# Reshaping a nanobody against a bacterial HIRAN domain protein

On this bacterial HIRAN domain-containing protein, the nanobody covered a patch where a helix lies beside strands and loops. The helix presents aspartates and arginines around a leucine, and the strands add a hydrophobic stretch of leucine, isoleucine and valine.

Target sequence: MAHRQLSLHNLVAFLLIMASAQACAETEQRLILQTSPVAGFQFYAGKALFPLMRTGDALALLREPDNPYDPKAVRVEWRGVQIGYAPRVDNVDLARLMDRGARIEGRILHLQMSRDPWKRVLMELYVPQPGER

Starting nanobody: QVQLQESGGGLVQAGGSLRLSCAVSGIDLSTEVMYWYRQAPGKQRELVAIIISERSTGYADSAKGRFTISRDNTKNTVYLQMDNLKPEDTAVYYCNAGDGKAEYWGQGTQVTVSS

Modelled complex:
């Protein structure tokens, strides 16, 4: 019993230390660019996946220069699944930066159950520090 | 050929201000994305500020609210206004025309903040 409790306690402490180090590293080593809603959230899998999302979850940003509706389009994915785009009003400089080779990452900053899909996911977009993956 | 020349560093007391300059040649600054980095002794170089356009800038958490990146396209020069300086801001500051992967690094300018 004591060995099992110590092992579980140490495992939980180790996981918490690893998680805290990751969060601190991302926070301390980020260059924050903007805060934006996720555009078009209602048209992708985000609606069905919304109950699984949590604040702090990573968001991937992918450039779509050949998008037929917006040549500045930046696709937003959660866990490999598209949930929308960066808004057109916010994406010109974002796309320009990405087209020059910058790696831009995001995280869920705020989640809200809302009838307005523009209010459901607020994301924070940032550039990681050099040497960060 | 792209050349970057940083200046404006020096010794300053905590709470003071400095304005760094980065004179750029060989590229049209008005169409470039420009960066300020810093490197303290024994630490990795870190990104401090970015200017993507006149309307779009970004800052590290440690710099937000205290530092302001700007540019003057007629002088082909990027600036970093640093206010409320802290000893933790002591570093060599570099400007750059890339995400840290570009080969265009200057000698930097030393900023030393005494308590």
């Amino acid at each position: 019993m004591a060995h099992r409790q110590l092992s579980l306690h140490n495992l939980v402490a180790f996981l918490l230390i690893m998680a805290s180090a990751q969060a601190c590293a991302e926070t301390e080593q980020r260059l924050i660019l903007q805060t934006s809603p996720v555009a078009g959230f209602q048209f992708y899998a985000g609606k069905a996946l919304f109950p699984l999302m949590r604040t702090g979850d990573a968001l991937a940003l992918l450039r779509e220069p050949d998008n037929p509706y917006d040549p500045k389009a930046v696709r937003v994915e959660w866990r490999g699944v598209q949930i929308g785009y960066a808004p057109r009003v916010d994406n010109v400089d974002l796309a320009r930066l990405m087209d020059r080779g910058a790696r831009i990452e995001g995280r869920i900053l705020h989640l809200q159950m809302s009838r307005d899909p523009w209010k459901r996911v607020l994301m924070e977009l940032y550039v990681p520090q050099p040497g960060e993956r | 050929q792209v050349q970057l020349q940083e200046s404006g560093g020096g010794l300053v007391q905590a709470g003071g201000s400095l304005r760094l300059s980065c004179a750029v040649s060989g590229i049209d600054l008005s169409t470039e994305v420009m960066y300020w980095y810093r490197q303290a002794p024994g630490k990795q170089r870190e990104l401090v500020a970015i200017i993507i356009s006149e309307r779009s800038t970004g800052y590290a958490d440690s710099a937000k609210g205290r530092f302001t990146i700007s540019r003057d396209n007629t002088k082909n020069t990027v600036y970093l206004q640093m206010d409320n300086l802290k000893p933790e801001d002591t570093a060599v500051y570099y400007c750059n025309a890339g995400d840290g992967k570009a080969e265009y690094w200057g000698q930097g300018t030393q900023v030393t903040v005494s308590s």

All structures and binding effects here come from evaluating computer-generated interfaces, not from experiments. Residues are numbered sequentially along each chain, without an antibody numbering scheme. Substitutions always refer to the nanobody, and each design was compared with its parent, the best design up to that point.

At the start, the nanobody's CDR1 faced target Arg96, Leu97 and Arg100, while CDR2 reached from target Asp93 to Leu31 and Ile32. Framework residues met the target's loops, including Gln29, Arg30 and Pro130.

## Design 1: E32A, R55K, D99S

E32A, R55K and D99S together ranked far worse than the parent, and no reliable pose emerged. Nanobody Glu32 had formed a salt bridge with target Arg100, which alanine cannot make. That loss is a plausible cause, since nanobody Arg55 only grazed target Asp93 and nanobody Asp99 had no stable contact.

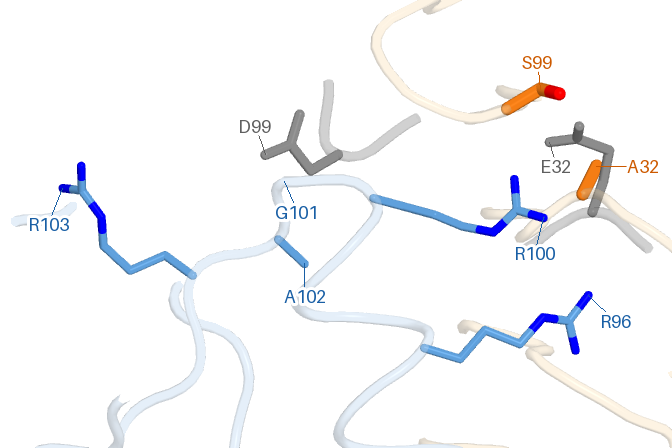
E32A and D99S laid onto the parent's pose near target Arg96 and Arg100, with old side chains gray, new ones orange and target residues blue. These views use one predicted model apiece and draw its polar contacts as dashes; the text counts only contacts that most of the models share.

## Design 2: S53Y, S56K, D99E

Combining S53Y, S56K and D99E was predicted to weaken binding greatly, leaving the nanobody without a convincing placement. Both CDR2 serines had touched target Asp93, Ser53 through a hydrogen bond. Tyrosine and lysine may have been too bulky there, though the CDR3 substitution could also have contributed.

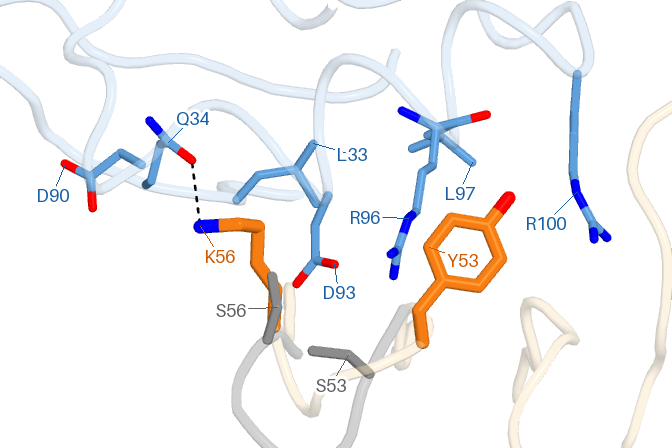
S53Y and S56K near target Asp93, Arg96 and Leu97.

## Design 3: E32Y, I52F

With E32Y and I52F, the design ranked far worse and could not be docked with confidence. Tyrosine removed the charge that paired with target Arg100. Phenylalanine put a rigid ring where nanobody Ile52 had nestled against target Asp93 and Leu97, so both charge and shape may have suffered.

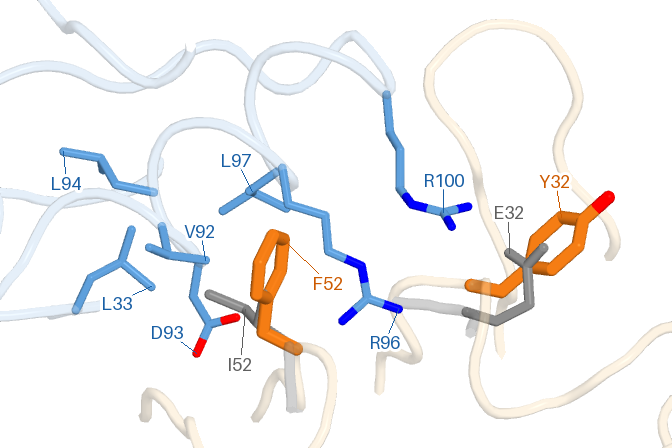
I52F and E32Y laid onto the parent's pose near target Asp93, Leu97 and Arg100.

## Design 4: S30F, I50L, G58V

S30F, I50L and G58V left the ranking about the same. Nanobody Val58 gained packing against target Leu31 and Leu33, but Leu50 only brushed target Leu31 and Leu97, where isoleucine had packed. Nanobody Phe30, like the serine before it, hardly reached target Arg96.

Other packing appeared, while hydrogen bonds from nanobody Ser53 to target Asp93 and nanobody Tyr59 to target Ile32 vanished. Gains and losses seemingly cancelled, and the parent stayed.

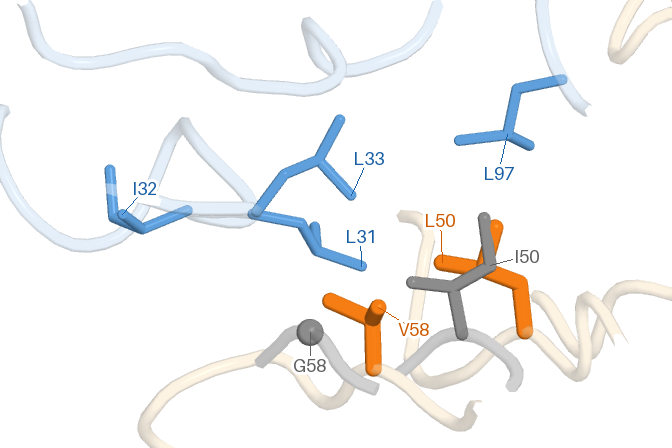
G58V and I50L beside target Leu31, Ile32, Leu33 and Leu97.

## Design 5: S53P, R55L

Predicted binding weakened sharply with S53P and R55L, and no dependable pose was found. Proline lacks the hydrogen-bond donors of nanobody Ser53, which had bonded to target Asp93, and it constrains the backbone. Leucine also removed a positive charge near that aspartate. Either could have unsettled CDR2.

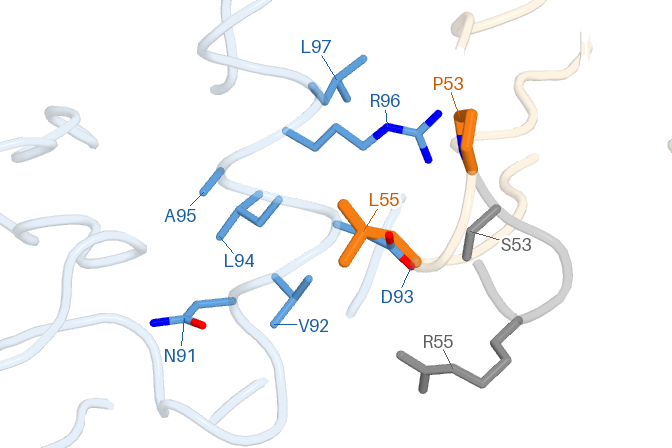
R55L and S53P laid onto the parent's pose near target Asp93 and Arg96.

## Design 6: T31D, I52V, S56T

The combination of T31D, I52V and S56T ranked far worse, with no trustworthy complex. Nanobody Thr31 had made backbone hydrogen bonds with target Arg96 and Arg100, while Ile52 and Ser56 rested against target Asp93. Valine's shorter reach might have loosened the packing, but all three substitutions altered contact residues.

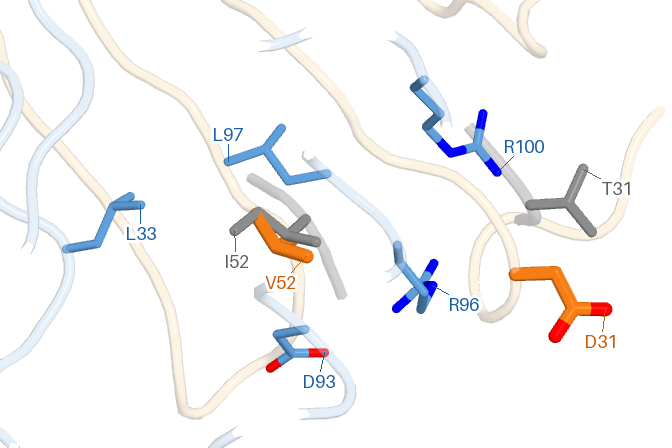
I52V and T31D near target Asp93, Arg96, Leu97 and Arg100.

## Design 7: R55K, G98L

R55K with G98L was predicted to strengthen binding. Nanobody Gly98 had made no lasting contact, whereas leucine packed against target Ala102, and nanobody Gly100 gained a backbone hydrogen bond with target Arg100. Nanobody Lys55 lost arginine's faint touch on target Asp93.

Nanobody Ser53 lost its hydrogen bond to that aspartate, Ser56 traded packing for a hydrogen bond to it, and Val33 stopped packing against target Arg100. The new CDR3 foothold is the likelier source of the gain, although neither substitution was tested alone. Both were carried forward in the new parent.

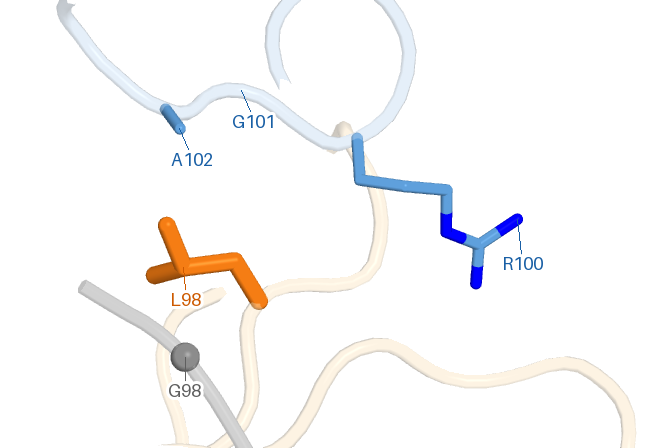
G98L beside target Arg100, Gly101 and Ala102.

## Design 8: I52V, G100K

Adding I52V and G100K made the design rank far worse. Nanobody Val52 still packed against target Asp93 and Leu97 and added a backbone hydrogen bond to target Arg96. Nanobody Lys100 kept the backbone bond to target Arg100 and packed against it and target Asp99. The contacts do not explain so large a drop.

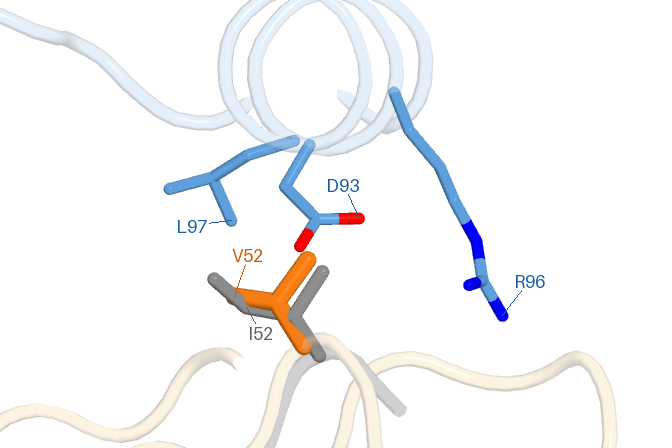
I52V beside target Asp93, Arg96 and Leu97.

## Design 9: S56T, G58A

S56T and G58A were predicted to weaken binding. Nanobody Thr56 kept the hydrogen bond to target Asp93 and added packing, while Ala58 packed against target Leu31, which glycine had only skimmed. These contacts looked favorable and offer no clear reason for the decline.

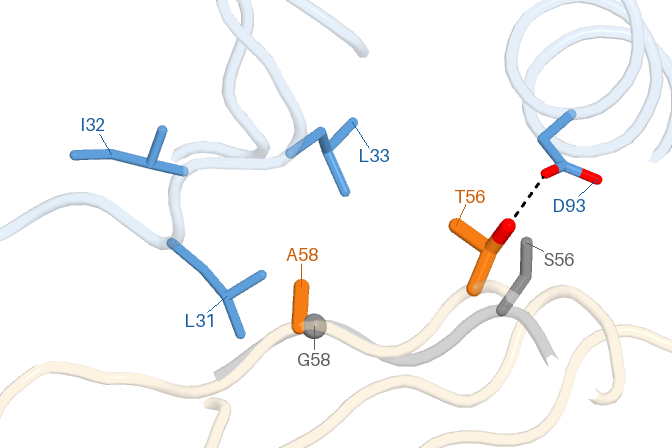
G58A and S56T near target Leu31, Leu33 and Asp93.

## Design 10: Y35F, I52T, L98Y

A far worse ranking followed Y35F, I52T and L98Y, along with the loss of a credible pose. Threonine placed a polar group where nanobody Ile52 had packed against target Leu97, and tyrosine may have been too large for the contact with target Ala102. Nanobody Tyr35 had been only marginally involved.

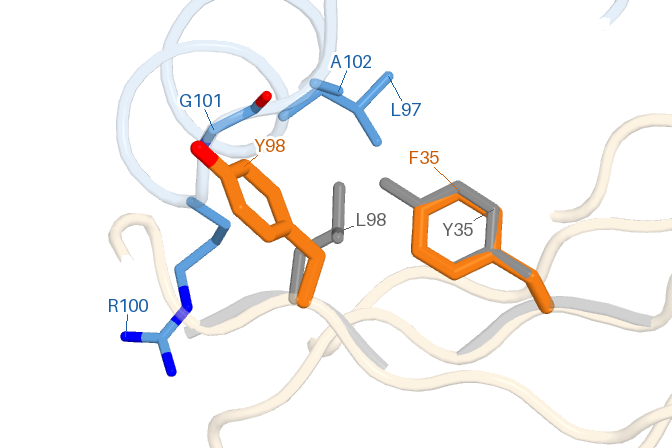
L98Y and Y35F laid onto the parent's pose near target Leu97 and Ala102.

## Design 11: S56T, D99A

Pairing S56T with D99A was predicted to weaken binding severely, and the pose became uncertain. Threonine at nanobody position 56 had kept the hydrogen bond to target Asp93 in design 9, which casts suspicion on D99A. Nanobody Asp99 scarcely touched target Arg100, but it may have supplied a helpful charge or shaped CDR3.

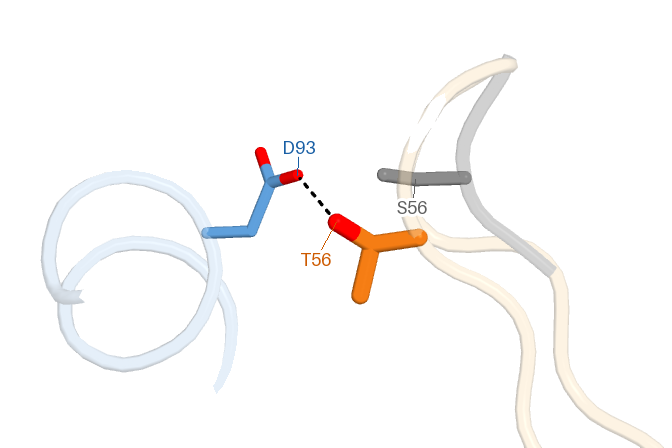
S56T beside target Asp93.

## Design 12: E32D, G58A, G100H

E32D, G58A and G100H ranked far better than the parent. Nanobody Asp32 kept the salt bridge to target Arg100 with a shorter side chain, and Ala58 packed against target Leu31. Nanobody His100 gave up glycine's backbone hydrogen bond and lightly touched target Asp99, Arg100 and Gly101.

Nanobody Val33 regained packing against target Arg100, and nanobody Arg71 no longer sat close to the like-charged target Arg96. A snugger fit with less repulsion could explain the gain, but no single substitution can take the credit, and G58A had also appeared in the weaker design 9. All three passed into the new parent.

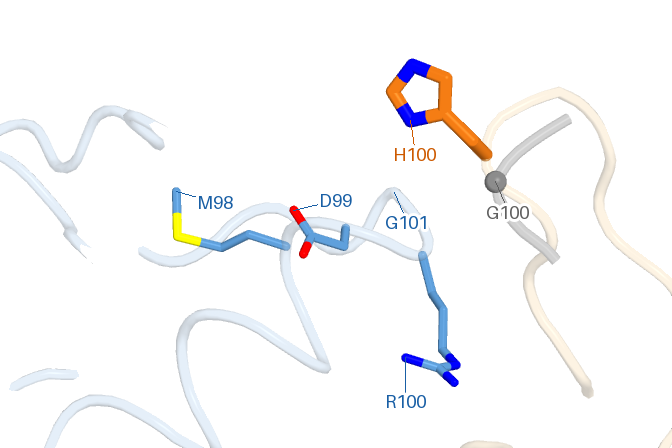
G100H beside target Asp99, Arg100 and Gly101.

## Design 13: S30D, D32A

The S30D and D32A design ranked worse. Nanobody Ala32 lost the salt bridge to target Arg100, and nanobody Arg71 again approached target Arg96. Nanobody Asp30, previously a serine with no steady contact, gained a backbone hydrogen bond to target Arg96 as Thr31 lost its own. This and other new contacts apparently could not replace the charge pair.

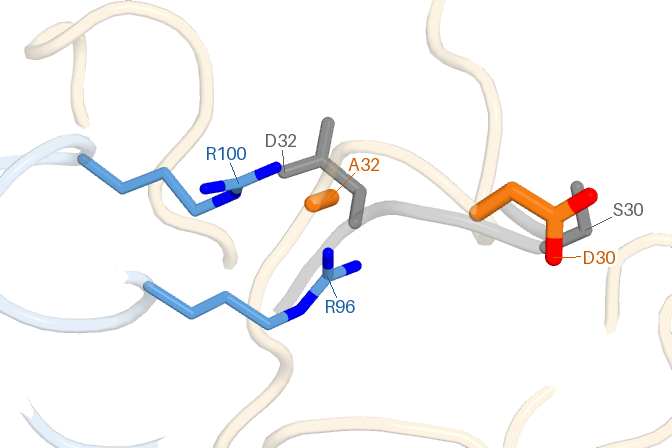
D32A and S30D beside target Arg96 and Arg100.

## Design 14: V33T, I52V, D99A

Together, V33T, I52V and D99A were predicted to weaken binding greatly and gave no reliable pose. Nanobody Val33 and Ile52 had both packed against target Arg96 and Leu97. Making one polar and the other shorter may have eroded this hydrophobic contact, while D99A removed a charge near target Arg100.

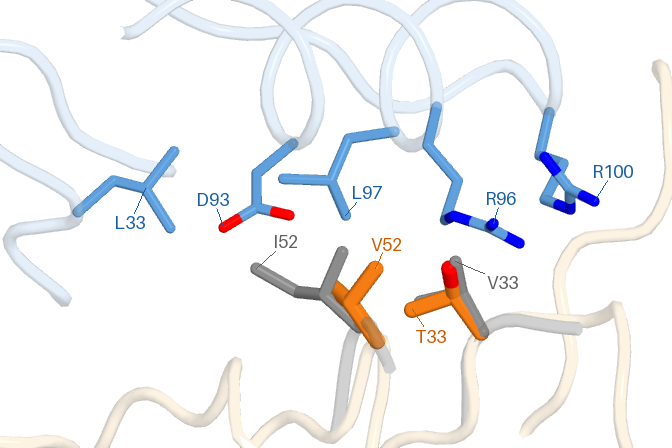
I52V and V33T laid onto the parent's pose near target Arg96, Leu97 and Arg100.

## Design 15: I52V, D99A

I52V and D99A also ranked far worse, again without a convincing pose, so V33T was not needed for that collapse. Trimming the side chain against target Asp93, Arg96 and Leu97 may have mattered, as may losing the acid near target Arg100. Their effects could not be separated.

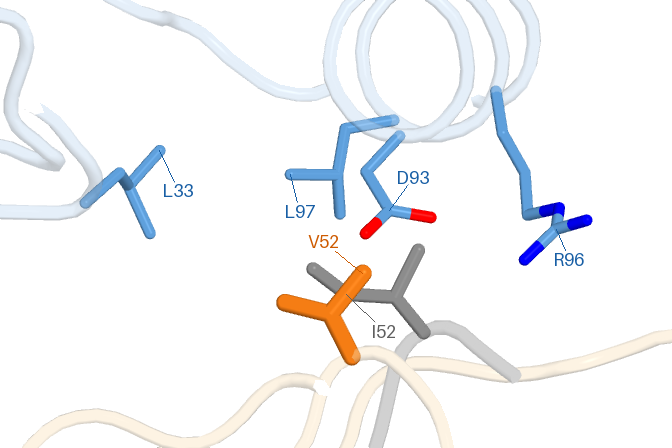
I52V near target Asp93, Arg96 and Leu97.

## Design 16: T31S, H100K

Predicted binding was essentially unchanged by T31S and H100K. Nanobody Ser31 lost threonine's backbone hydrogen bonds to target Arg96 and Arg100, while nanobody Lys100 gained one to target Arg100, perhaps an even trade. The parent was kept. Lysine's tolerance here hints that I52V was the costlier substitution in design 8, though the parents differed.

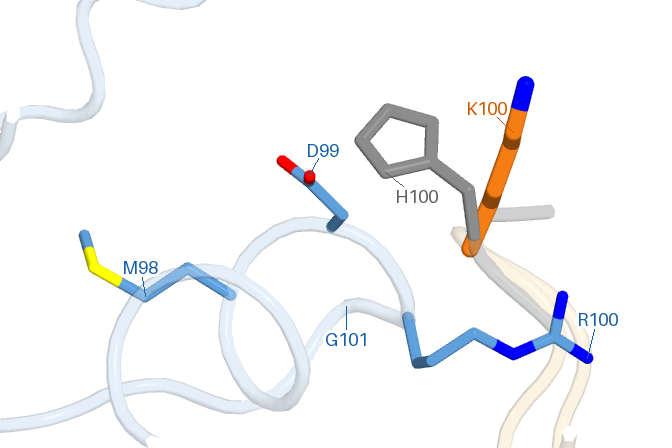
H100K beside target Asp99, Arg100 and Gly101.

## Design 17: T31I, A58G, L98G

With T31I, A58G and L98G, the ranking became far worse and no placement was dependable. The glycines removed the side chains that packed against target Leu31 and Ala102. Isoleucine may also have disturbed the backbone bonds from nanobody position 31 to the target's arginines.

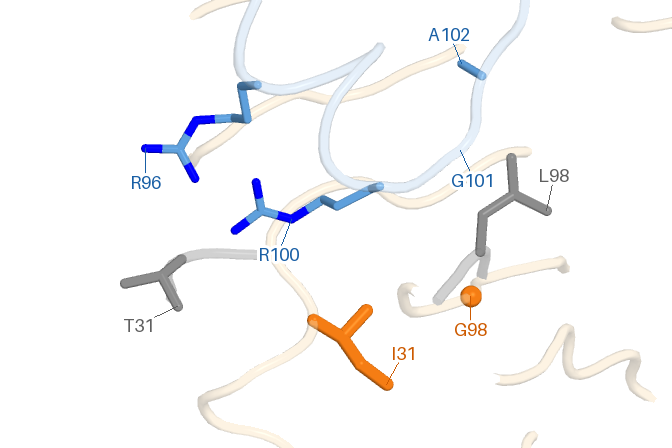
L98G and T31I laid onto the parent's pose near target Arg96, Arg100 and Ala102.

## Design 18: T31D, D32A, H100S

T31D, D32A and H100S were predicted to weaken binding. Nanobody Asp31 kept a backbone hydrogen bond to target Arg100, Ala32 made one to target Arg96, and Ser100 made only glancing contact. As in design 13, the salt bridge disappeared and nanobody Arg71 neared target Arg96, suggesting that an acid next door cannot stand in for one at position 32.

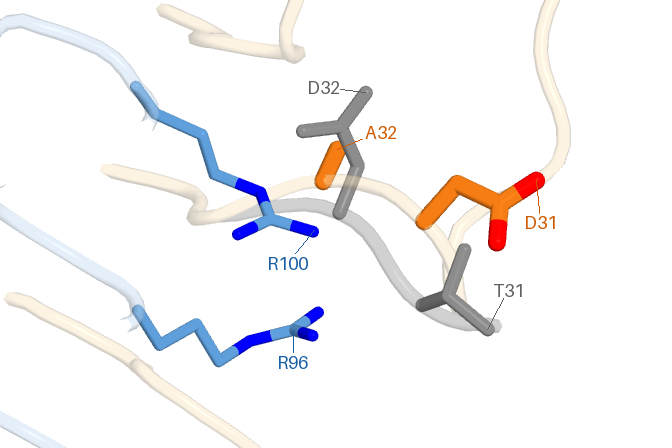
T31D and D32A beside target Arg96 and Arg100.

## What this target wants from a binder

Design 12 was the best overall, carrying E32D, R55K, G58A, G98L and G100H. It ranked far better than the starting nanobody, with moderate confidence in its modelled interface.

Final nanobody: QVQLQESGGGLVQAGGSLRLSCAVSGIDLSTDVMYWYRQAPGKQRELVAIIISEKSTAYADSAKGRFTISRDNTKNTVYLQMDNLKPEDTAVYYCNALDHKAEYWGQGTQVTVSS

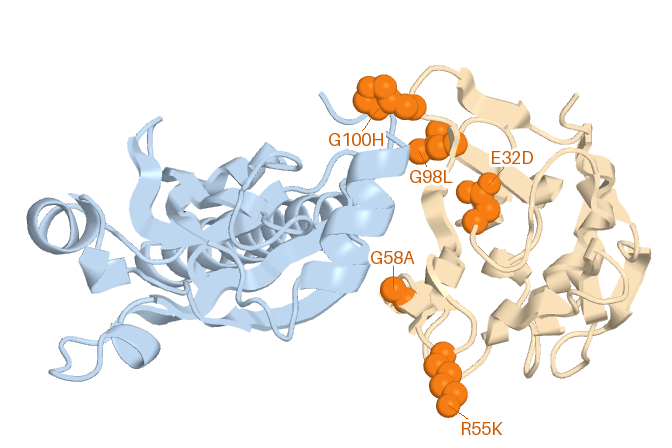
The final complex, with the target pale blue, the nanobody pale orange and side chains that differ from the start shown as orange spheres.

The predictions favored an acid at nanobody position 32 to pair with target Arg100, beside Thr31, whose backbone bonded to target Arg96 and Arg100. They also favored branched hydrophobic side chains, Val33 and Ile52, against target Leu97 and the helix's arginines, with a small hydrogen-bonding Ser56 at target Asp93.

Around that center, the best design used nonpolar contacts: nanobody Leu47, Ile50 and Ala58 on target Leu31, nanobody Tyr37 on target Pro130, and nanobody Leu98 on target Ala102. Nanobody position 100 appeared more permissive, accommodating histidine or lysine.

The predictions argued against removing the acid at position 32 or bringing nanobody Arg71 close to target Arg96. Every design that replaced nanobody Ile52, Ser53 or Asp99 ranked far worse, and S56T appeared only in weaker designs. Those substitutions always came with others, so the individual blame is uncertain, but the predictions favored leaving these residues in place.